# Fitting a minibinder to a STAS domain

Let's begin with a glycine. It sits in a helix of our target, a STAS domain-containing protein from an Acidobacteriota bacterium, and with no side chain it leaves room among its nonpolar neighbours. Our partner for this surface is a minibinder of 74 residues.

Here is the target: MEDSLQLNLEILAEQGIALIRCRGQLKFGKESQLLKKCVDSVLSQFSICVLSLTAIHQIDARGLGTLVACMEKSRSLGCLLLIGGASDKVRDLLRITRLNTVFEIYSSEFEAMQACGQAA

And the starting binder: NEEFEEALRAFQRFIRRIVRRIRRLRRLMRRRGFSAELERELRRLERRLFRAQRAFIDEYPEDLDALGFDFDED

A model of the two together, with the target as the first chain:
């Protein structure tokens, strides 16, 4: 039995925008379930959520499926779910599966948070 | 694997077509204002998009897993 998760999530909130920082692996099992539960909880409280994948060094098909499920939930609630960064390899996987067409992907958390800022 | 590569190309072509239609629809809504008919069509297209992505990921998990290797390789 595994004693620890291979995924760590840090949740921050700033001016009505939630930021979820993901570190480790987004794989089938407890990791994917944890992320989905976290996103669902955040979307119940915030209409804008930024998901940072910069520190994710491994993702599998179930992890990709979890991202699709998160986006579907976001759209059903009328919420925005954005990616505030991802490694080159993760970006390639998002491109191959065309998830880059449903997620707005920014170069950094700062850029994503700024894009979510108030209109001028 | 030839089957996966062929399926990937077909999948990507289908998604590209749907995304173009979604983008065109969103541009129309910006110009002409919000309507329930356009919103329903947008939701329909988005459901087709998510369904296609889920189906592709579920059909080829091993091939996608091979692409999702540990990024620490040298």
């Amino acid at each position: 039995m595994e004693d620890s998760l291979q995924l760590n999530l840090e949740i921050l909130a700033e001016q009505g925008i939630a930021l979820i920082r993901c570190r480790g692996q987004l794989k089938f099992g407890k990791e994917s379930q944890l992320l989905k539960k976290c996103v669902d909880s955040v979307l119940s409280q915030f209409s804008i959520c930024v998901l940072s994948l910069t520190a994710i060094h491994q993702i599998d098909a179930r992890g990709l499926g979890t991202l699709v499920a998160c986006m579907e939930k976001s759209r059903s609630l009328g919420c925005l779910l954005l990616i505030g960064g991802a490694s080159d390899k993760v970006r390639d996987l998002l491109r191959i599966t065309r998830l880059n067409t449903v997620f707005e992907i920014y170069s950094s958390e700062f850029e994503a948070m700024q894009a979510c800022g108030q209109a001028a | 694997n030839e089957e996966f590569e062929e399926a990937l190309r077909a999948f990507q072509r289908f998604i590209r077509r749907i995304v173009r239609r979604i983008r065109r629809l969103r541009r129309l809504m910006r110009r002409r204002g919000f309507s329930a008919e356009l919103e329903r069509e947008l939701r329909r297209l988005e459901r087709r998009l998510f369904r296609a992505q889920r189906a592709f990921i579920d059909e080829y998990p091993e091939d996608l897993d091979a692409l999702g290797f540990d990024f620490d390789e040298d």

Every structure and outcome you'll hear about is a computed prediction, with no affinity measurement behind it.

That glycine is the target's G65. Its helix also presents A61, L64, V68, E72 and R75, and the binder's second helix lies along it. The binder's first helix covers the target's stretch from I96 to V102, and its third reaches A61 and I96. We compare each mutant with the working design, the best one so far, and replacements always refer to the binder.

## 1. I15→V

With I15→V, predicted engagement with the target remains about steady. Isoleucine in the first helix rests against the target's R98, and valine, one carbon smaller, still reaches it. Binder F71 loses touch with target H57, apparently at little cost. We keep the starting design.

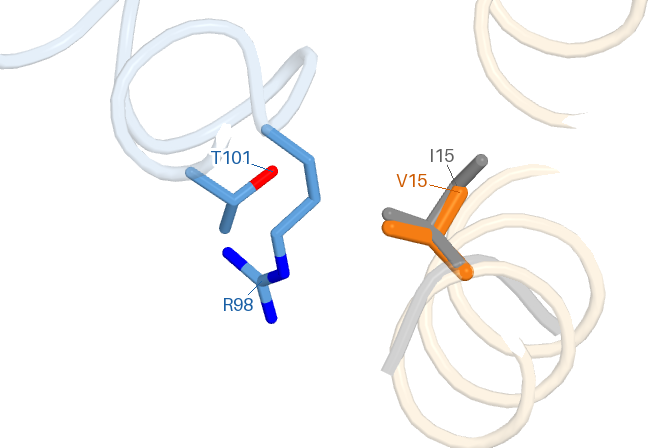
I15→V beside target R98 and T101, with the old side chain gray, the new one orange and target residues blue. Only one of the repeated predictions is pictured each time, with dashes for its possible hydrogen bonds; the text counts only contacts that most of the models share.

## 2. E46→L and I57→L

Here is the binder carrying E46→L and I57→L, which is predicted to underperform the working design. Both lie in the second helix. Leucine at 46 touches the target's R75 but cannot keep glutamate's salt bridge. At 57, isoleucine fits against target A61, L64 and G65, while leucine retains only L64. Either loss could be responsible, and we take neither replacement.

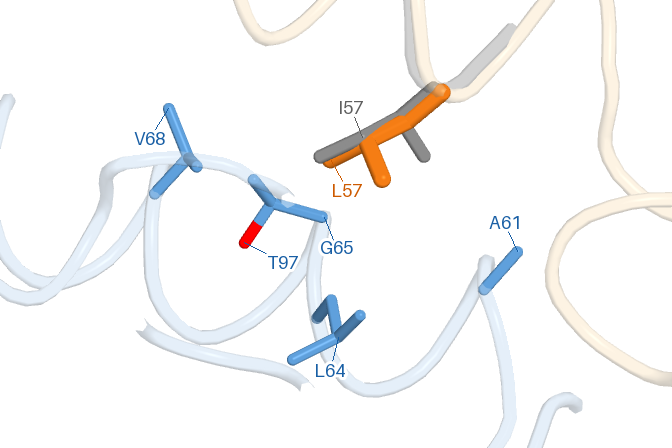
I57→L with target A61, L64, G65, V68 and T97.

## 3. F50→R and F71→S

The model suggests that F50→R with F71→S leaves affinity far lower than before. F50, in the second helix, spreads across the target's V68, M71, E72, R75 and V102. F71, in the tail, touches target H57, Q58, K89 and V90. With both rings gone, the binder cannot be placed reliably, so we can't apportion blame. Both phenylalanines stay.

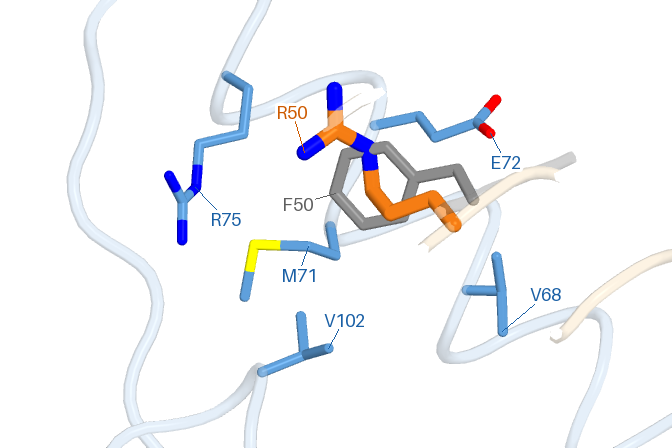
F50→R with target V68, M71, E72, R75 and V102.

## 4. D70→Y and F71→W

With D70→Y and F71→W, the binder may well bind just as before, by prediction. Neither aspartate nor tyrosine at 70 holds a lasting contact. Tryptophan at 71 gives up phenylalanine's partners and only grazes the target's D92, which suggests that this tail contributes little. We leave it as it was.

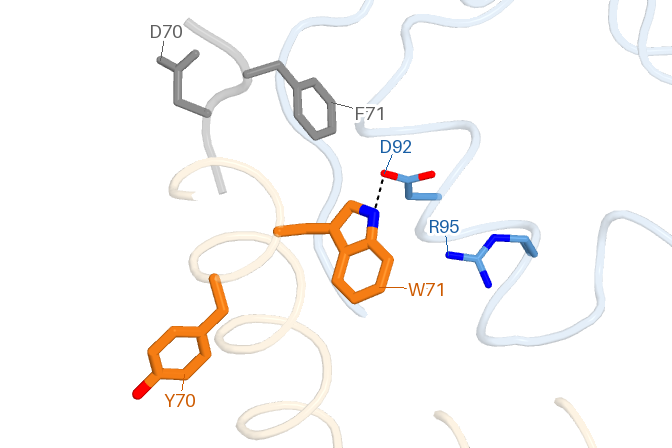
F71→W and D70→Y near target D92 and R95, with the old binder laid onto the new pose.

## 5. L64→M

L64→M leaves us with a weaker predicted binder. The binder's leucine, in the third helix, leans on the target's A61. Methionine keeps that contact and adds target T97, while binder F71 slips off target H57. The contacts don't readily explain the decline, though a more flexible side chain may cost more to hold in place. Leucine stays.

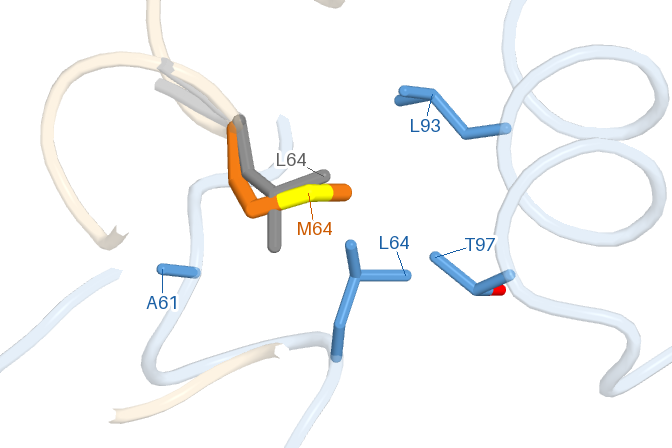
Binder L64→M with target A61, L64, L93 and T97.

## 6. R54→H

The R54→H mutant's predicted engagement with the target intensifies. Arginine in the second helix lies against the target's V68 and forms a salt bridge with E72. Histidine keeps V68, adds A69 and hydrogen-bonds to E72, while binder F71 picks up target L93. A compact polar ring plausibly suits a spot where small nonpolar side chains border an acid. This becomes the working design.

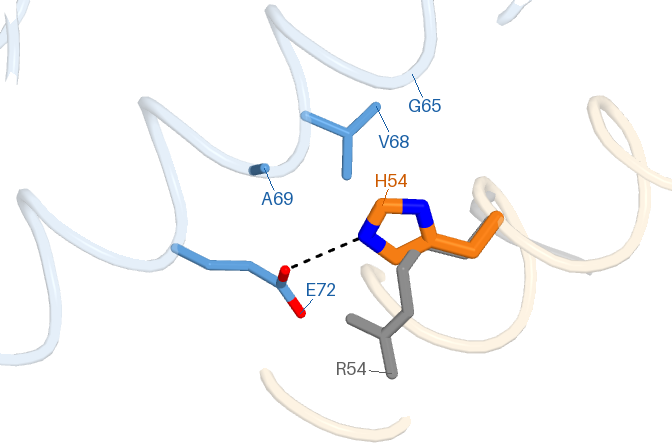
R54→H with target G65, V68, A69 and E72.

## 7. I57→S

Next is the binder carrying I57→S, predicted to fall far short of the working design. Isoleucine covers the target's A61, L64 and G65, and with serine the model finds no dependable arrangement of the complex. A small, polar side chain presumably leaves the space over our glycine unfilled. We keep isoleucine.

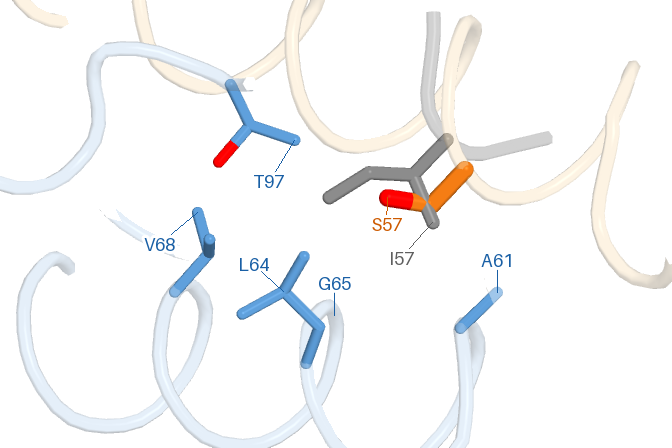
I57→S with target A61, L64, G65, V68 and T97.

## 8. V19→L and I57→L

The model suggests that V19→L with I57→L lowers affinity. In the first helix, position 19 touches the target's T101 as either valine or leucine. Leucine at 57 keeps target L64 and reaches T97, but again abandons A61 and G65. That recurring loss is suspicious, although this pair cannot isolate it. Neither replacement is kept.

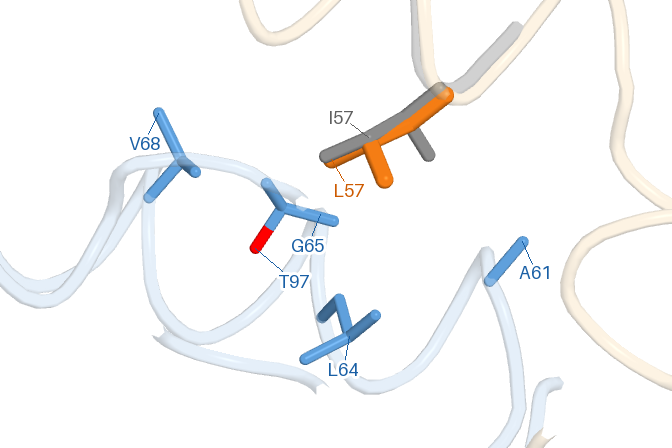
I57→L with target A61, L64, G65, V68 and T97.

## 9. R16→P and E46→D

With R16→P and E46→D, the binder may well bind more avidly, according to the prediction. R16 has no stable partner in the working design, whereas proline nestles against the target's R98. Aspartate at 46 preserves the salt bridge to target R75. Elsewhere, binder F11 and Q53 gain target L99, binder R23 hydrogen-bonds to the backbone of target T101, and binder L8 releases target I96.

Proline usually strains a helix, but here it may help the first helix settle, and it removes a positive charge near R98. We can't divide the credit, and both replacements go forward.

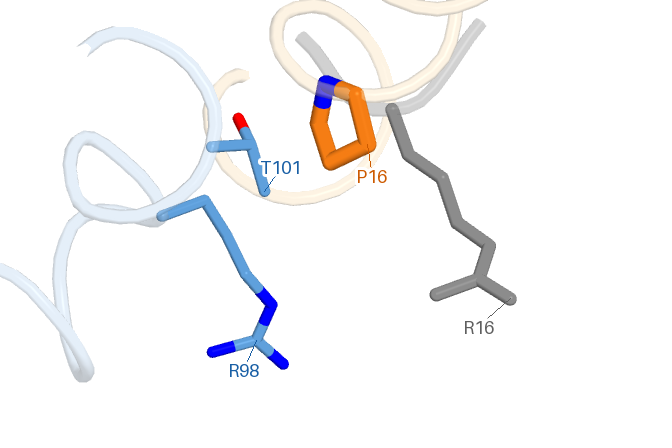
R16→P with target R98 and T101.

## 10. R26→E

R26→E leaves us with about an equally good binder in the model. Arginine in the first helix sits near the like-charged R75 of the target, and glutamate turns that into a salt bridge. Binder D46 also settles against R75, but binder R23 loses its hydrogen bond to target T101. Perhaps these changes cancel. The working design stands.

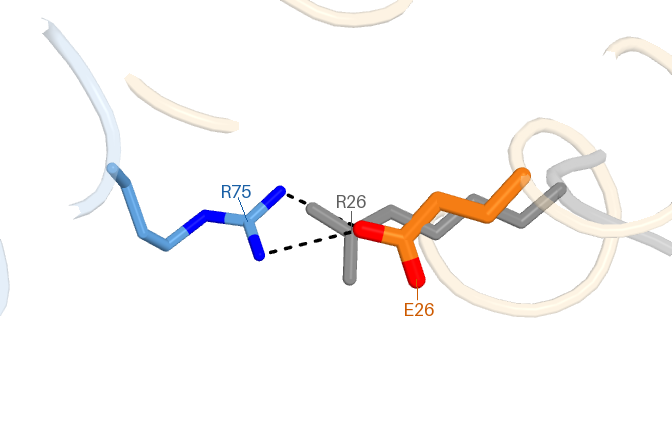
R26→E beside target R75.

## 11. R26→E and G68→A

With R26→E and G68→A together, predicted engagement strengthens. Glutamate again pairs with the target's R75. In the third helix, glycine only brushes target K89, whereas alanine's methyl group tucks against I59 and L93. Binder F71 lets go of target I96. Since R26→E alone made little difference, alanine probably supplies the gain, through nonpolar contact and perhaps a steadier helix. We adopt both.

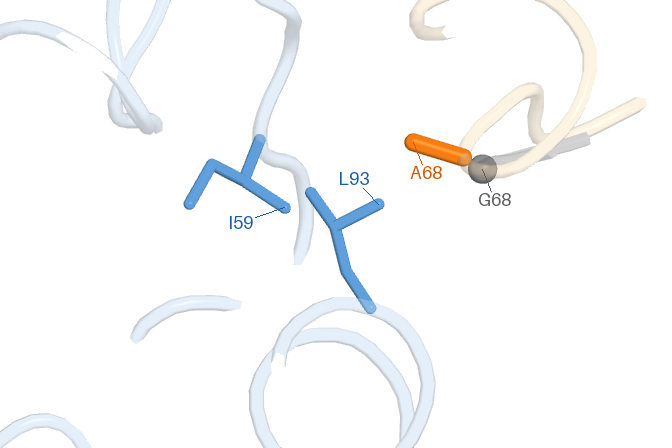
G68→A with target I59 and L93.

## 12. F71→E and D72→A

Here is the binder carrying F71→E and D72→A, predicted to roughly match the working design. By now, neither original tail residue holds a persistent contact. Glutamate lands against the target's D92, a like charge, and alanine touches K89. Once again the tail seems tolerant, and we carry neither forward.

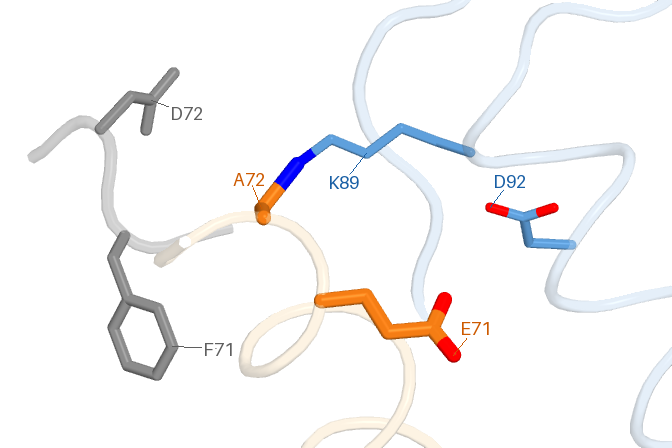
F71→E and D72→A near target K89 and D92, with the old binder laid onto the new pose.

## 13. V19→L

The model suggests that V19→L by itself leaves affinity far lower. Both side chains touch the target's T101 and V102, so look along the helix: binder F11 and I15 lose target L99, and P16 loses R98. New contacts from binder F71 to target K89 and I96 don't compensate. The larger leucine may prop the first helix away from the surface. Valine stays.

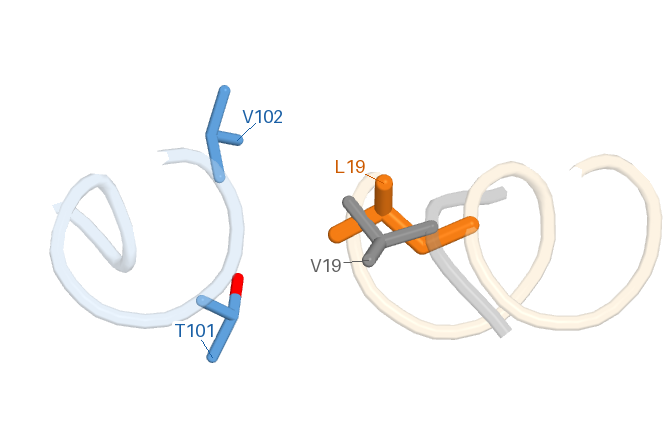
V19→L with target T101 and V102.

## 14. I15→L and I57→L

With I15→L and I57→L, the binder is expected to bind less avidly. Leucine at 15 keeps the target's R98 and L99 and adds V102, though binder F11 loses L99. Leucine at 57 once more holds target L64 without A61 or G65. We can't judge I15→L separately, and we keep both isoleucines.

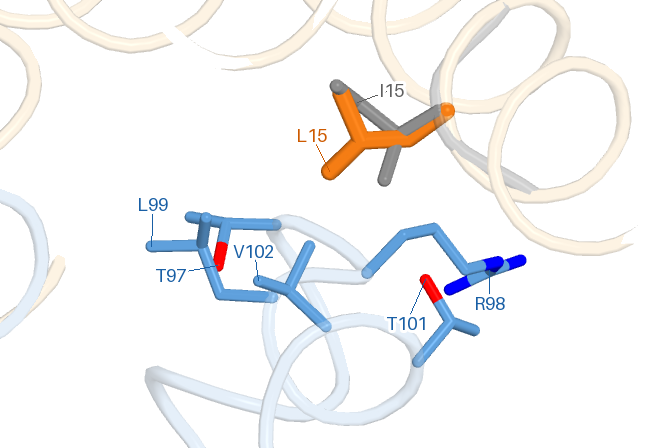
I15→L with target T97, R98, L99, T101 and V102.

## 15. I57→L

I57→L on its own leaves a weaker predicted binder. Contact with the target's A61 and G65 disappears, L64 remains, and binder I15 comes off target L99. Leucine has the same atoms as isoleucine, so this looks like a matter of shape: branching close to the backbone seems to suit the shallow space over the glycine. Isoleucine remains.

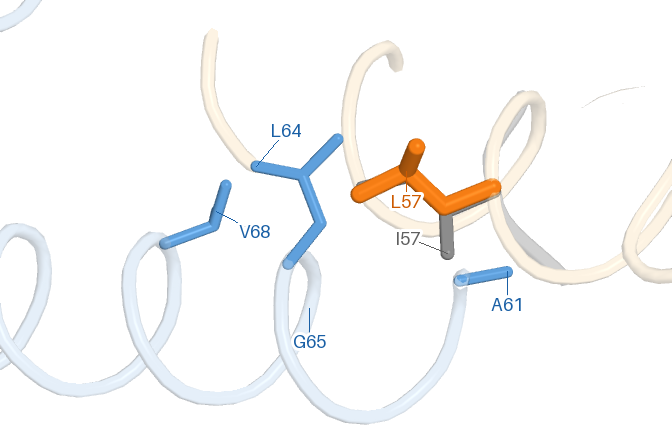
I57→L with target A61, L64, G65 and V68.

## 16. R43→L and F50→I

With R43→L and F50→I, predicted engagement fades sharply. Position 43, in the second helix, has no regular partner either way. Isoleucine at 50 keeps the target's M71, E72 and R75 but misses V68, and the first helix loses contacts with target L99 and R98.

A hydrogen bond from binder Q53 to the backbone of target R98 and a salt bridge from binder D72 to target K89 don't make up for it. The missing ring is the likelier cause, though it isn't tested alone. We keep neither replacement.

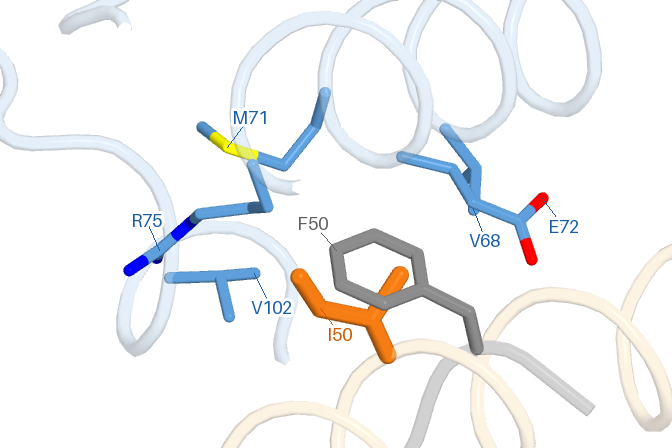
F50→I with target V68, M71, E72, R75 and V102.

## 17. L8→Y

Now the binder carrying L8→Y, which is predicted to perform far below the working design. Leucine, early in the first helix, skims the target's I96 and T97, while tyrosine presses against I96. Binder F11 and Q12 make new contacts with target R98, and Q53 hydrogen-bonds to the backbone of T97. But binder F11, I15 and Q53 all lose target L99. The bulky ring may shift the binder off that leucine, so L8 stays.

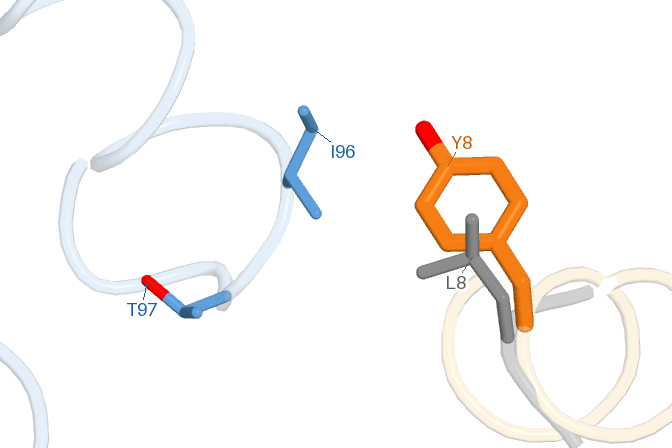
L8→Y with target I96 and T97.

## 18. F11→L and L64→E

The model suggests that F11→L with L64→E leaves affinity much lower. Binder F11 normally covers the target's T97 and L99, and binder L64 meets A61. The mutant has no trustworthy placement. Shrinking the ring could hurt, as could putting an acid on a nonpolar patch near target D60, and we can't separate them. The working design is unchanged.

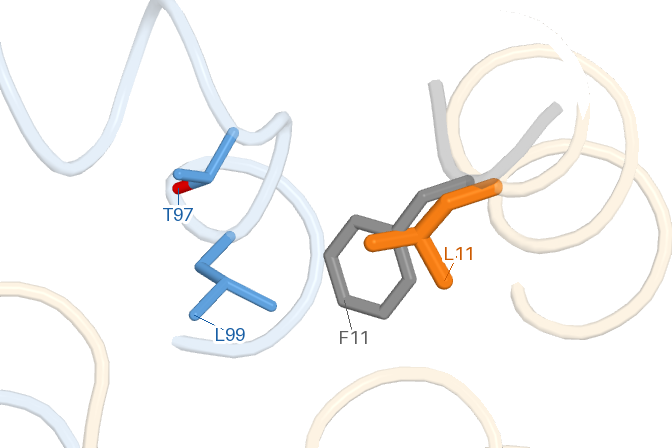
F11→L near target T97 and L99, with the mutant laid onto the earlier design's pose.

## 19. V19→L and D70→R

With V19→L and D70→R, the binder is expected to bind far less avidly. Aspartate in the tail just brushes the target's K89, and arginine finds no lasting partner. Leucine still touches target T101 and V102, but binder I15 loses L99 and P16 loses R98. This echoes V19→L alone, which could account for the drop. Neither is kept.

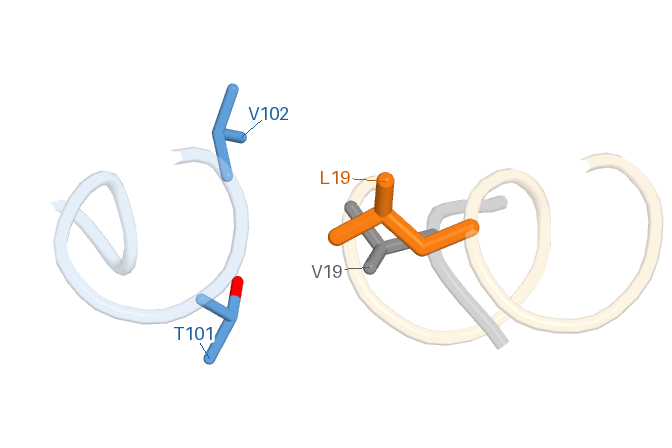
V19→L with target T101 and V102.

## What this target wants

The best design is mutant 11, carrying R16→P, R26→E, E46→D, R54→H and G68→A. Its modelled interface is confident, and its predicted binding is far better than at the start.

Its sequence is: NEEFEEALRAFQRFIPRIVRRIRRLERLMRRRGFSAELERELRRLDRRLFRAQHAFIDEYPEDLDALAFDFDED

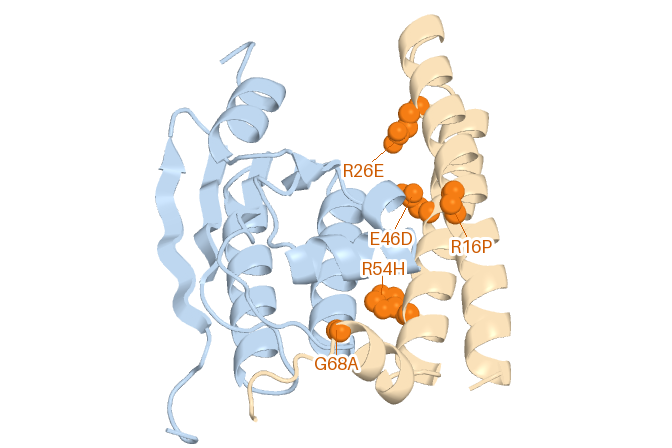
The whole final complex, with the target pale blue, the binder pale orange and side chains that differ from the start as orange spheres.

So what do the predictions favor? On the second helix, they favor isoleucine at 57 over the target's A61, L64 and G65, and histidine at 54 between V68, A69 and E72. Phenylalanine at 50 appears to matter too, though it is only replaced in pairs. Acids at 26 and 46 complement target R75, but the added salt bridge brings no clear gain alone.

The first helix appears to need a close seat on the target's T97 to V102, especially L99. The favored arrangement has phenylalanine at 11, isoleucine at 15 (valine is tolerated in the starting design), proline at 16, adopted together with aspartate at 46, and a small valine at 19. On the third helix, the predictions favor leucine at 64 against target A61, and alanine at 68 against I59 and L93.

They argue against leucine or serine at 57, methionine at 64, and extra bulk at 8 or 19, and they show little to gain from the tail replacements tried. Above all, they favor side chains that fit their own spot while leaving the neighbouring contacts in place.